Designing a minibinder against beta-phosphoglucomutase

A glutamate in a loop near the N-terminus of bacterial beta-phosphoglucomutase marks the target site, where acidic side chains lie among exposed backbone groups and hydrophobic patches. The binder is a helical protein of 78 residues.

Target sequence: MKWTDHEAALFDLDGVLTPTADIHMAAWSAMFNDFLASRGIEEPFTDADYYACIDGRPRYEGVATFLASRGIELPEGDPSDEPGAETIAGLGNRKNDFFIKALDSEGIDAYPGAISLVEKLADLGIPMAVVSSSRNAAPVLAEAGLTDWFEMVVDGVVAERENLAGKPDPACFLYAAEVLGIDPADAVVVEDALSGVEAGAAGGFGMVVGIDRGAGADELLAAGADLVVEDCGELL

Starting binder sequence: MEEIIRKFTIDELRLIRRYAFLEYWKGEETSDEDVERRYEKIKDKISEEKRELAKELLKKLAESGDFKLVFEIIKELR

Structure prediction before any mutation:
Amino acid sequence: MKWTDHEAALFDLDGVLTPTADIHMAAWSAMFNDFLASRGIEEPFTDADYYACIDGRPRYEGVATFLASRGIELPEGDPSDEPGAETIAGLGNRKNDFFIKALDSEGIDAYPGAISLVEKLADLGIPMAVVSSSRNAAPVLAEAGLTDWFEMVVDGVVAERENLAGKPDPACFLYAAEVLGIDPADAVVVEDALSGVEAGAAGGFGMVVGIDRGAGADELLAAGADLVVEDCGELL
Amino acid sequence: MEEIIRKFTIDELRLIRRYAFLEYWKGEETSDEDVERRYEKIKDKISEEKRELAKELLKKLAESGDFKLVFEIIKELR
């Protein structure tokens, strides 16, 4: 890959820049399995459920998608709902409590390959943005020491403020390109989630790179990735 | 502004644009001291005879936010 053939890089955060996808996955699994058990439902929340319904999606949309896949109806609720509330928002807030505690207690380092790539692109003057469904992008970037590298962060908070549809809709990636002043056809999207790769493909971006952290290379290609690697360091 | 932009190489334009964007996104007025600080980060990659013009372009872009024009010219030159 020759970066000077492109004009920008738009990075997902979790599983691309930082090893936080597994922390998210564990928090979701713990929350949903507790909820299903409380309802007497023996079929557990599985890795397949995570990749199909949750991975790469905004928090509350992920909850809604999984519940719908199991024929479970809950009220939408409100972002202010207590974690104990049996609403879509309440369950999302319950999962978030686990994630924040893990982030605070364990700390997070960026992937070494991600640091190397980000440093190279900065030296080349190629603009970089983070595009994340997470509402926690700012604290994760700060903990990883990455905040100052990125010209723009489009996260779940920005998406709500700007009324941007979440992945797999391309809106958040397109918004990042717009703010940078870049034609999508000149930007590279880097994603590890099927919904994020789908968003990149739908947006008409010049290249969509899949990072295989467990979703599977064939699955990422089928979702619209042009290239699949296992780490950002392979894009140097 | 376009005439100034065209006096630089693609590599120079990418670096000037990056640091101008970082100043622009702050949402504050850009001082000459801010321009000097940013230029120092890239001075070894800008032709010395273009030093004052690079600072002028950096300040103009940081104040105007006209980054799309820079990318359009880069594409034209590629």
């Amino acid at each position: 890959m020759k970066w000077t053939d492109h004009e920008a890089a738009l990075f997902d955060l979790d599983g691309v820049l930082t090893p936080t996808a597994d922390i998210h996955m564990a928090a979701w699994s713990a929350m949903f399995n507790d909820f299903l058990a409380s309802r007497g439902i023996e079929e557990p929340f599985t890795d397949a459920d995570y990749y199909a319904c949750i991975d790469g999606r905004p928090r509350y949309e992920g909850v809604a998608t999984f519940l719908a896949s199991r024929g479970i109806e809950l009220p939408e609720g409100d972002p202010s709902d207590e974690p104990g509330a049996e609403t879509i928002a309440g369950l999302g807030n319950r999962k978030n409590d686990f994630f924040i505690k893990a982030l605070d207690s364990e700390g997070i380092d960026a992937y070494p390959g991600a640091i190397s790539l980000v440093e190279k692109l900065a030296d080349l003057g190629i603009p970089m943005a983070v595009v994340s469904s997470s509402r926690n992008a700012a604290p994760v970037l700060a903990e990883a020491g990455l905040t100052d590298w990125f010209e723009m962060v489009v996260d779940g908070v920005v998406a709500e403020r700007e009324n941007l549809a979440g992945k797999p809709d391309p809106a958040c990636f397109l918004y990042a390109a717009e703010v940078l002043g870049i034609d999508p056809a000149d930007a590279v999207v880097v994603e590890d989630a099927l919904s994020g790769v789908e968003a990149g493909a739908a947006g008409g971006f010049g290249m969509v790179v899949g990072i295989d952290r467990g979703a599977g290379a064939d699955e990422l290609l089928a979702a619209g990735a042009d290239l699949v690697v296992e780490d950002c360091g392979e894009l140097l | 502004m376009e005439e100034i932009i065209r006096k630089f190489t693609i590599d120079e334009l990418r670096l000037i644009r990056r640091y101008a964007f970082l100043e622009y996104w702050k949402g504050e007025e850009t001082s000459d001291e801010d321009v000097e600080r940013r230029y120092e980060k890239i001075k070894d990659k800008i032709s010395e005879e273009k030093r004052e013009l690079a600072k002028e372009l950096l300040k103009k872009l940081a104040e105007s936010g006209d980054f799309k024009l820079v990318f359009e010219i880069i594409k034209e030159l590629r």

All structures here, and all verdicts on whether a swap helps, hurts or preserves binding, are computed rather than measured. Each design makes one swap in the binder, starting from the best design so far.

1. Is the R14F design predicted to be a poorer binder than the starting design? Yes, a far poorer one. In the binder's second helix, R14 forms a salt bridge with target E7, hydrogen-bonds to the backbone of target T4 and rests against target G125. Phenylalanine offers neither charge nor a hydrogen-bond donor, which may be why the variant has no reliable modelled position on the target.

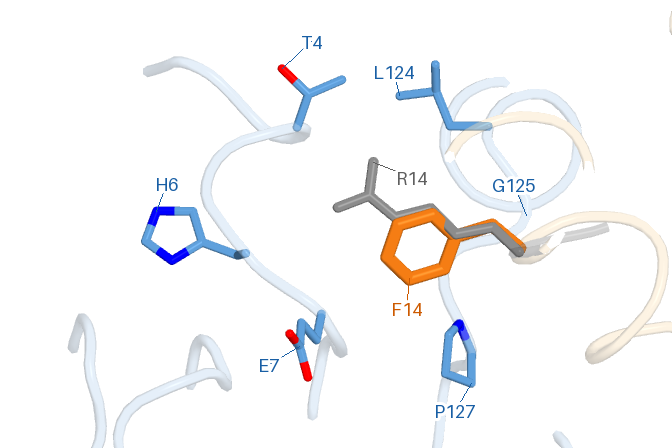
R14F, with the old side chain in gray, the new one in orange and target residues including T4, E7 and G125 in blue. Here and below, any dashes link polar atoms that lie close in one sampled model; the text follows the consensus of the predictions, so the two can differ.

2. Would you rate R17Q as positive, negative or null for predicted affinity? Strongly negative, most likely. Binder R17, also in helix 2, only grazes target P127, yet with glutamine the binder cannot be placed with confidence. That faint contact does not explain the result, though losing a positive charge near an acidic surface may matter.

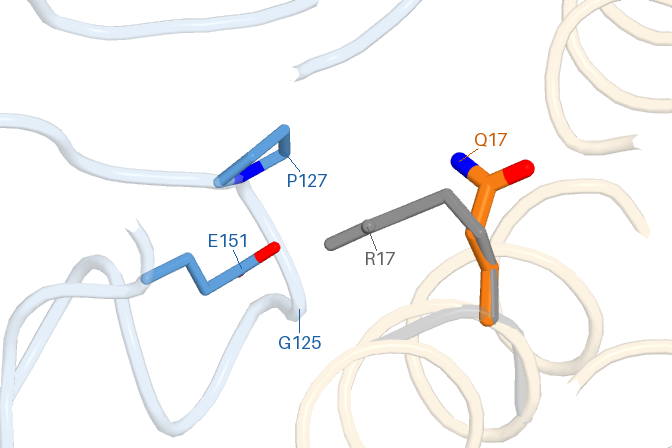
R17Q laid onto the earlier design's pose, near target G125, P127 and E151.

3. Is I74T a gain, a loss or neutral for modelled binding? A large loss. I74, in the binder's fifth helix, makes only glancing contact with target E7, and the threonine variant finds no convincing fit. The contacts say little here; perhaps the smaller, more polar threonine supports the binder's own fold less well.

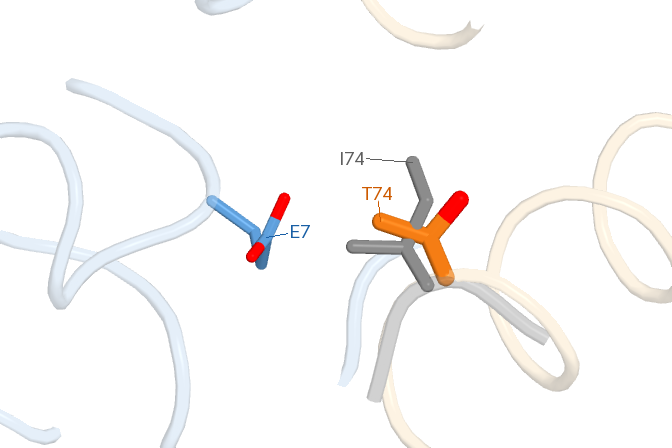
I74T superimposed on the earlier design's pose, beside target E7.

4. How is K75R expected to fare against the best design so far? About equally. Binder K75, in helix 5, forms salt bridges with target D183 and D186. Arginine keeps these, though not the close packing against D186, so either positive side chain seems adequate in this setting. The starting design stays in place.

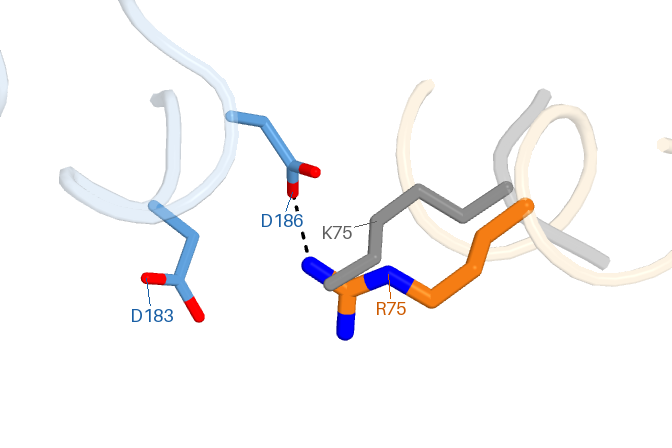
K75R with target D183 and D186.

5. Does K45R make a poorer binder in the prediction? No, a far better one. In binder helix 3, lysine and arginine alike hydrogen-bond to the backbone of target D123. Elsewhere, binder R78 settles against target D5 but loses its salt bridge to target D186, and binder R18 loses its hydrogen bond to the backbone of target W149. These shifts do not clearly explain the gain, although arginine's broad charged tip may suit D123 better. R45 is carried forward.

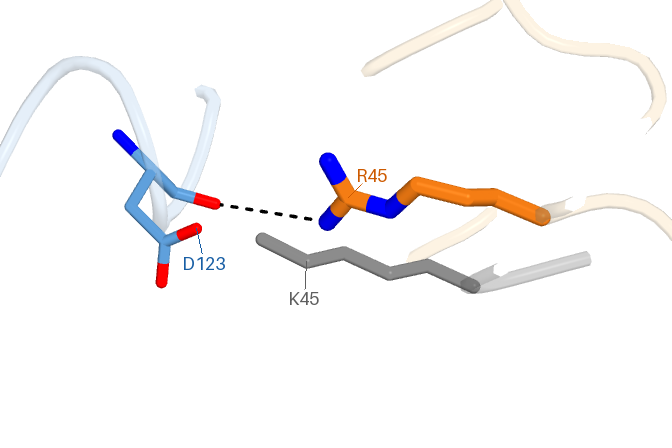
K45R with target D123.

6. Is F71M positive, negative or null for computed affinity? Very negative, most likely. F71, in binder helix 5, lies against target E7, P127, G181 and I182, and methionine keeps only E7 and I182. Binder R18 regains its bond to target W149, while binder R78 stops packing against target D5. A flexible chain probably covers this patch less well than a flat ring.

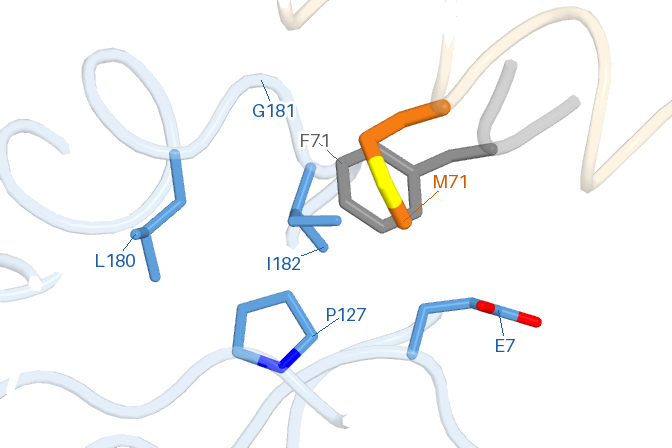
F71M among target E7, P127, G181 and I182.

7. Would you label R14Q a gain, a loss or neutral for predicted binding? A heavy loss. In the best design so far, binder R14 simply leans on target G125, but with glutamine no dependable binding arrangement emerges. Glutamine can donate hydrogen bonds, so what it lacks, like phenylalanine, may be arginine's charge and reach.

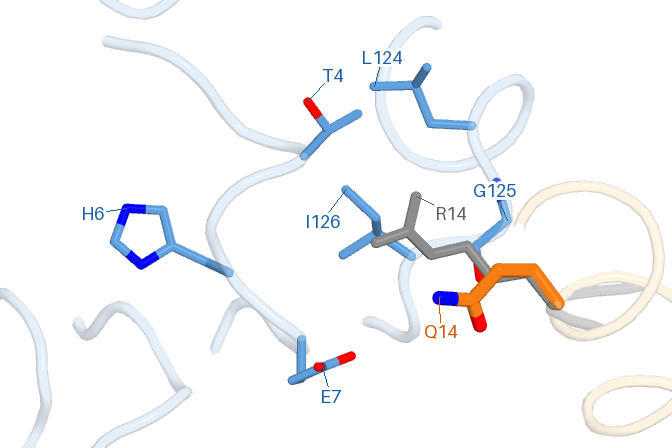
R14Q laid onto the earlier design's pose, near target T4, E7 and G125.

8. How does R78F fare in the modelled complex? Far worse. R78, the binder's last residue, sits in a loop, where it pairs with target E7, touches target D5 and hydrogen-bonds to that residue's backbone. With phenylalanine the binder's placement becomes uncertain, plausibly because a nonpolar ring cannot replace those polar links.

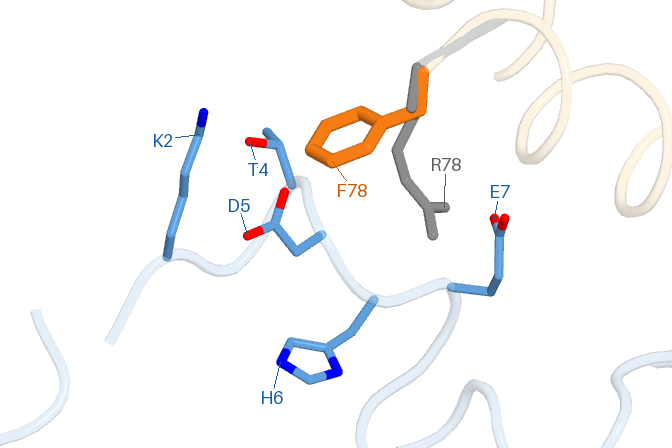
R78F superimposed on the earlier design's pose, near target T4, D5 and E7.

9. Is F71Y expected to bind more poorly than the best design so far? No, far better. The binder's ring still meets target E7 and I182, but trades target P127 and G181 for D183 and D186, to which tyrosine hydrogen-bonds. The added hydroxyl probably suits this acidic edge. Binder R17 also leaves target E151 to pair with target E7 and bond to the G125 backbone, and binder R18 recovers its bond to target W149, while binder K75 and R78 lose some packing. Y71 is kept alongside R45.

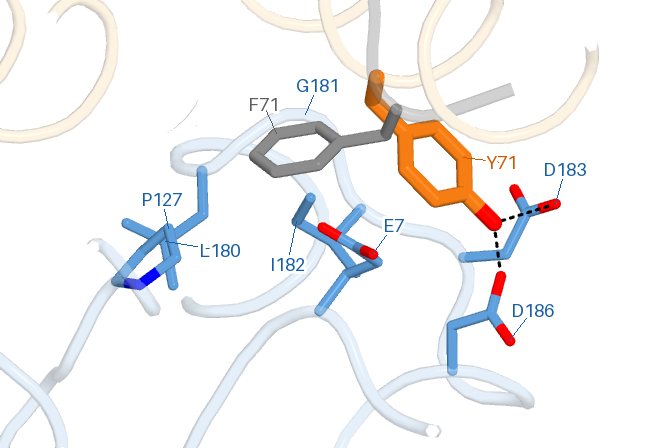
F71Y among target E7, I182, D183 and D186.

10. How would you rate W25R for predicted affinity: positive, negative or null? Positive, most likely. W25, in binder helix 2, rests against target E151, M152 and V179. Arginine instead forms a salt bridge with target D148 and a hydrogen bond to the backbone of target F150, while binder K68 comes to touch target G181. These polar links appear to outweigh the lost ring contacts, and R25 is carried forward.

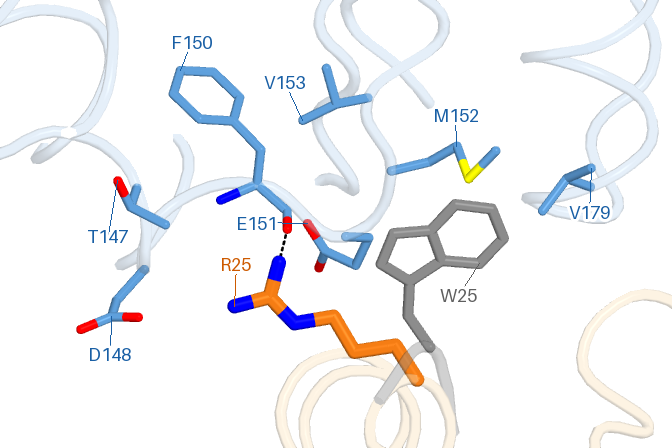
W25R with target D148, F150, E151, M152 and V179.

11. Does L22V count as a gain, a loss or neutral for computed binding? A large loss. Binder L22, in helix 2, reaches target E151, whereas the shorter valine makes no lasting contact with the target. Binder R18 also loses its bond to target W149, and binder R25 its salt bridge to target D148, suggesting that leucine helps position its neighbours.

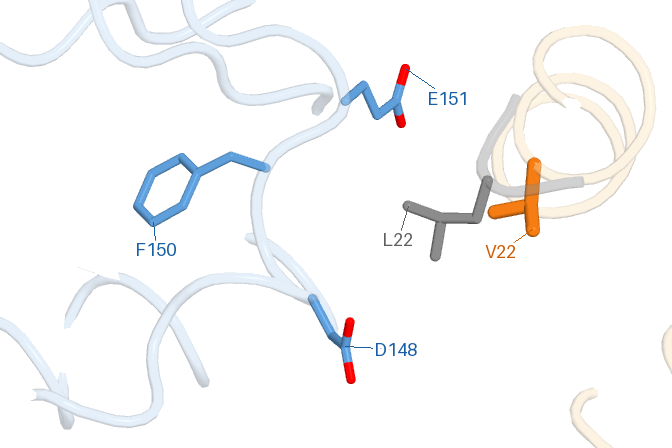
L22V with target D148, F150 and E151.

12. How is K75R predicted to fare in the design that now carries R25, R45 and Y71? It fares worse. Lysine bridges to target D183 and D186, but arginine now holds only D183. The same swap is neutral in design 4, so context matters; one possibility is that binder Y71 leaves less room for arginine beside target D186.

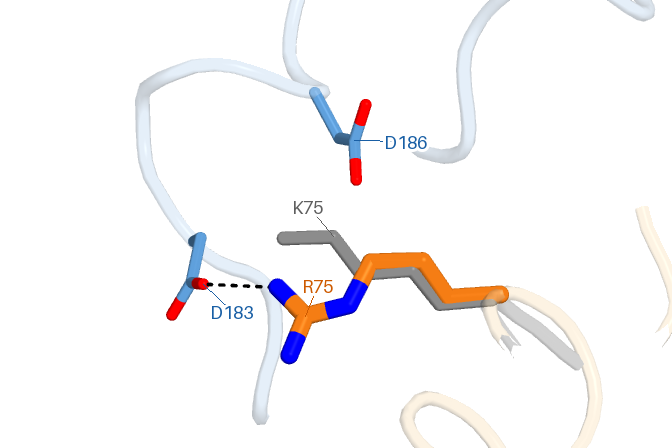
K75R beside target D183 and D186.

13. Is the Y71R design a poorer binder as modelled? Yes, much poorer. Binder Y71 contacts target E7, I182, D183 and D186 and hydrogen-bonds to the last, whereas arginine only touches target G181 and bonds to its backbone. Binder L15 picks up target G125, but binder R25 loses its salt bridge to target D148 and binder K68 its contact with G181. Positive charge apparently cannot stand in for the ring.

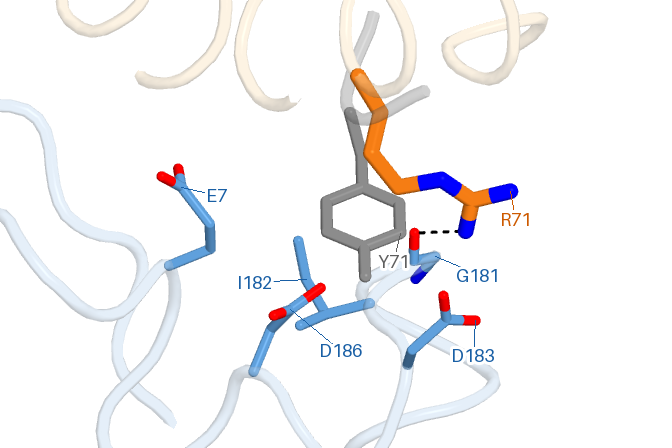
Y71R among target E7, G181, I182, D183 and D186.

14. Should R17V be rated positive, negative or null for expected affinity? Sharply negative, most likely. Binder R17 now pairs with target E7, bonds to the backbone of target G125 and lies against target P127. Valine leaves the complex without a trustworthy arrangement. Together with the glutamine result, this suggests a need for a long, positive side chain.

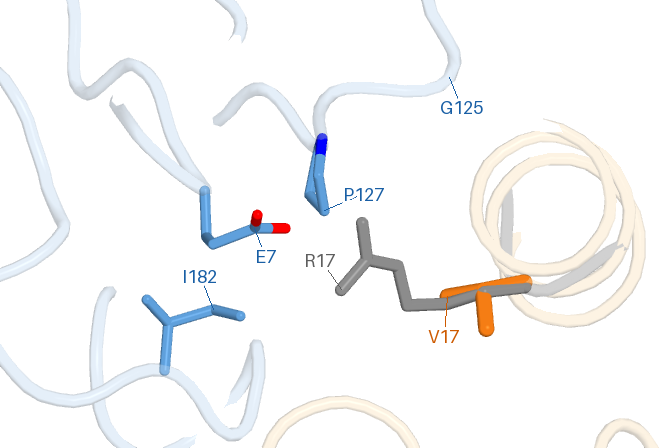
R17V laid onto the earlier design's pose, near target E7, G125 and P127.

15. Which label fits the predicted binding of R14E: gain, loss or neutral? Loss, by a wide margin. Binder R14 here touches target T4 and G125, bonds to the T4 backbone and pairs with target E7. The glutamate variant cannot be reliably positioned. Like the other replacements it removes the positive charge, and it probably repels E7 as well.

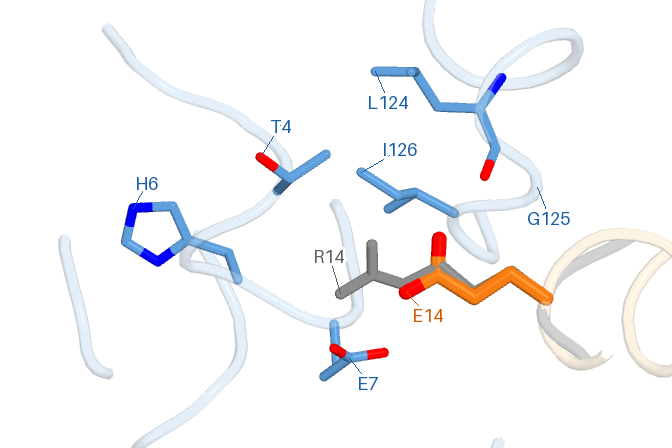
R14E superimposed on the earlier design's pose, near target T4, E7 and G125.

16. How does Y71I compare with the best design so far in the prediction? It fares far worse. Isoleucine keeps contact with target E7 and I182 but gives up target D183 and D186, hydrogen bond included. Binder R17 switches from target E7 to E151, and binder R14 loses its packing against target T4. Binder K75 moves against target E7 and D186 but loses its salt bridge to D183. A short hydrophobic side chain seems unable to hold this network together.

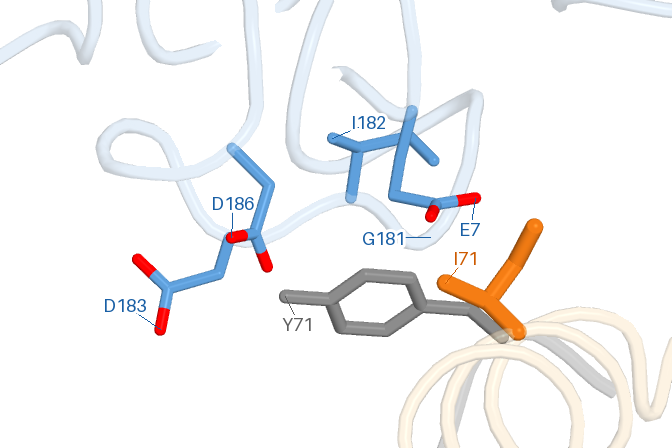
Y71I among target E7, G181, I182, D183 and D186.

The best design overall is design 10, which combines W25R, K45R and F71Y and is predicted to bind far better than the start.

Final binder sequence: MEEIIRKFTIDELRLIRRYAFLEYRKGEETSDEDVERRYEKIKDRISEEKRELAKELLKKLAESGDFKLVYEIIKELR

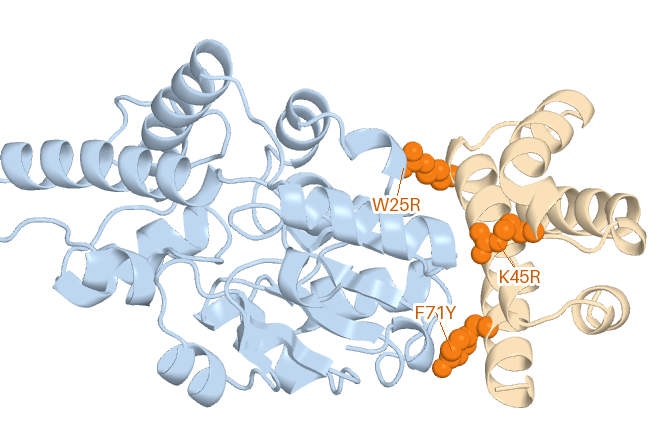
The whole final complex, with the target in pale blue, the binder in pale orange and the side chains changed by W25R, K45R and F71Y as orange spheres.

The predictions favor a binder that meets this acidic site with long, positive side chains. Arginines at binder positions 14, 17 and 78 surround target E7, while those at 25 and 45 engage target D148 and D123. Binder R18 pairs with target E151 and binder F21 covers target V179 and L180, though neither is tested by a swap. At binder position 71 the predictions favor tyrosine, which lies against target I182 and hydrogen-bonds to D186, together with lysine at binder position 75 and leucine at 22. They disfavor neutral or acidic replacements for the arginines around target E7, non-aromatic side chains at binder position 71, and trimming binder L22 to valine or I74 to threonine.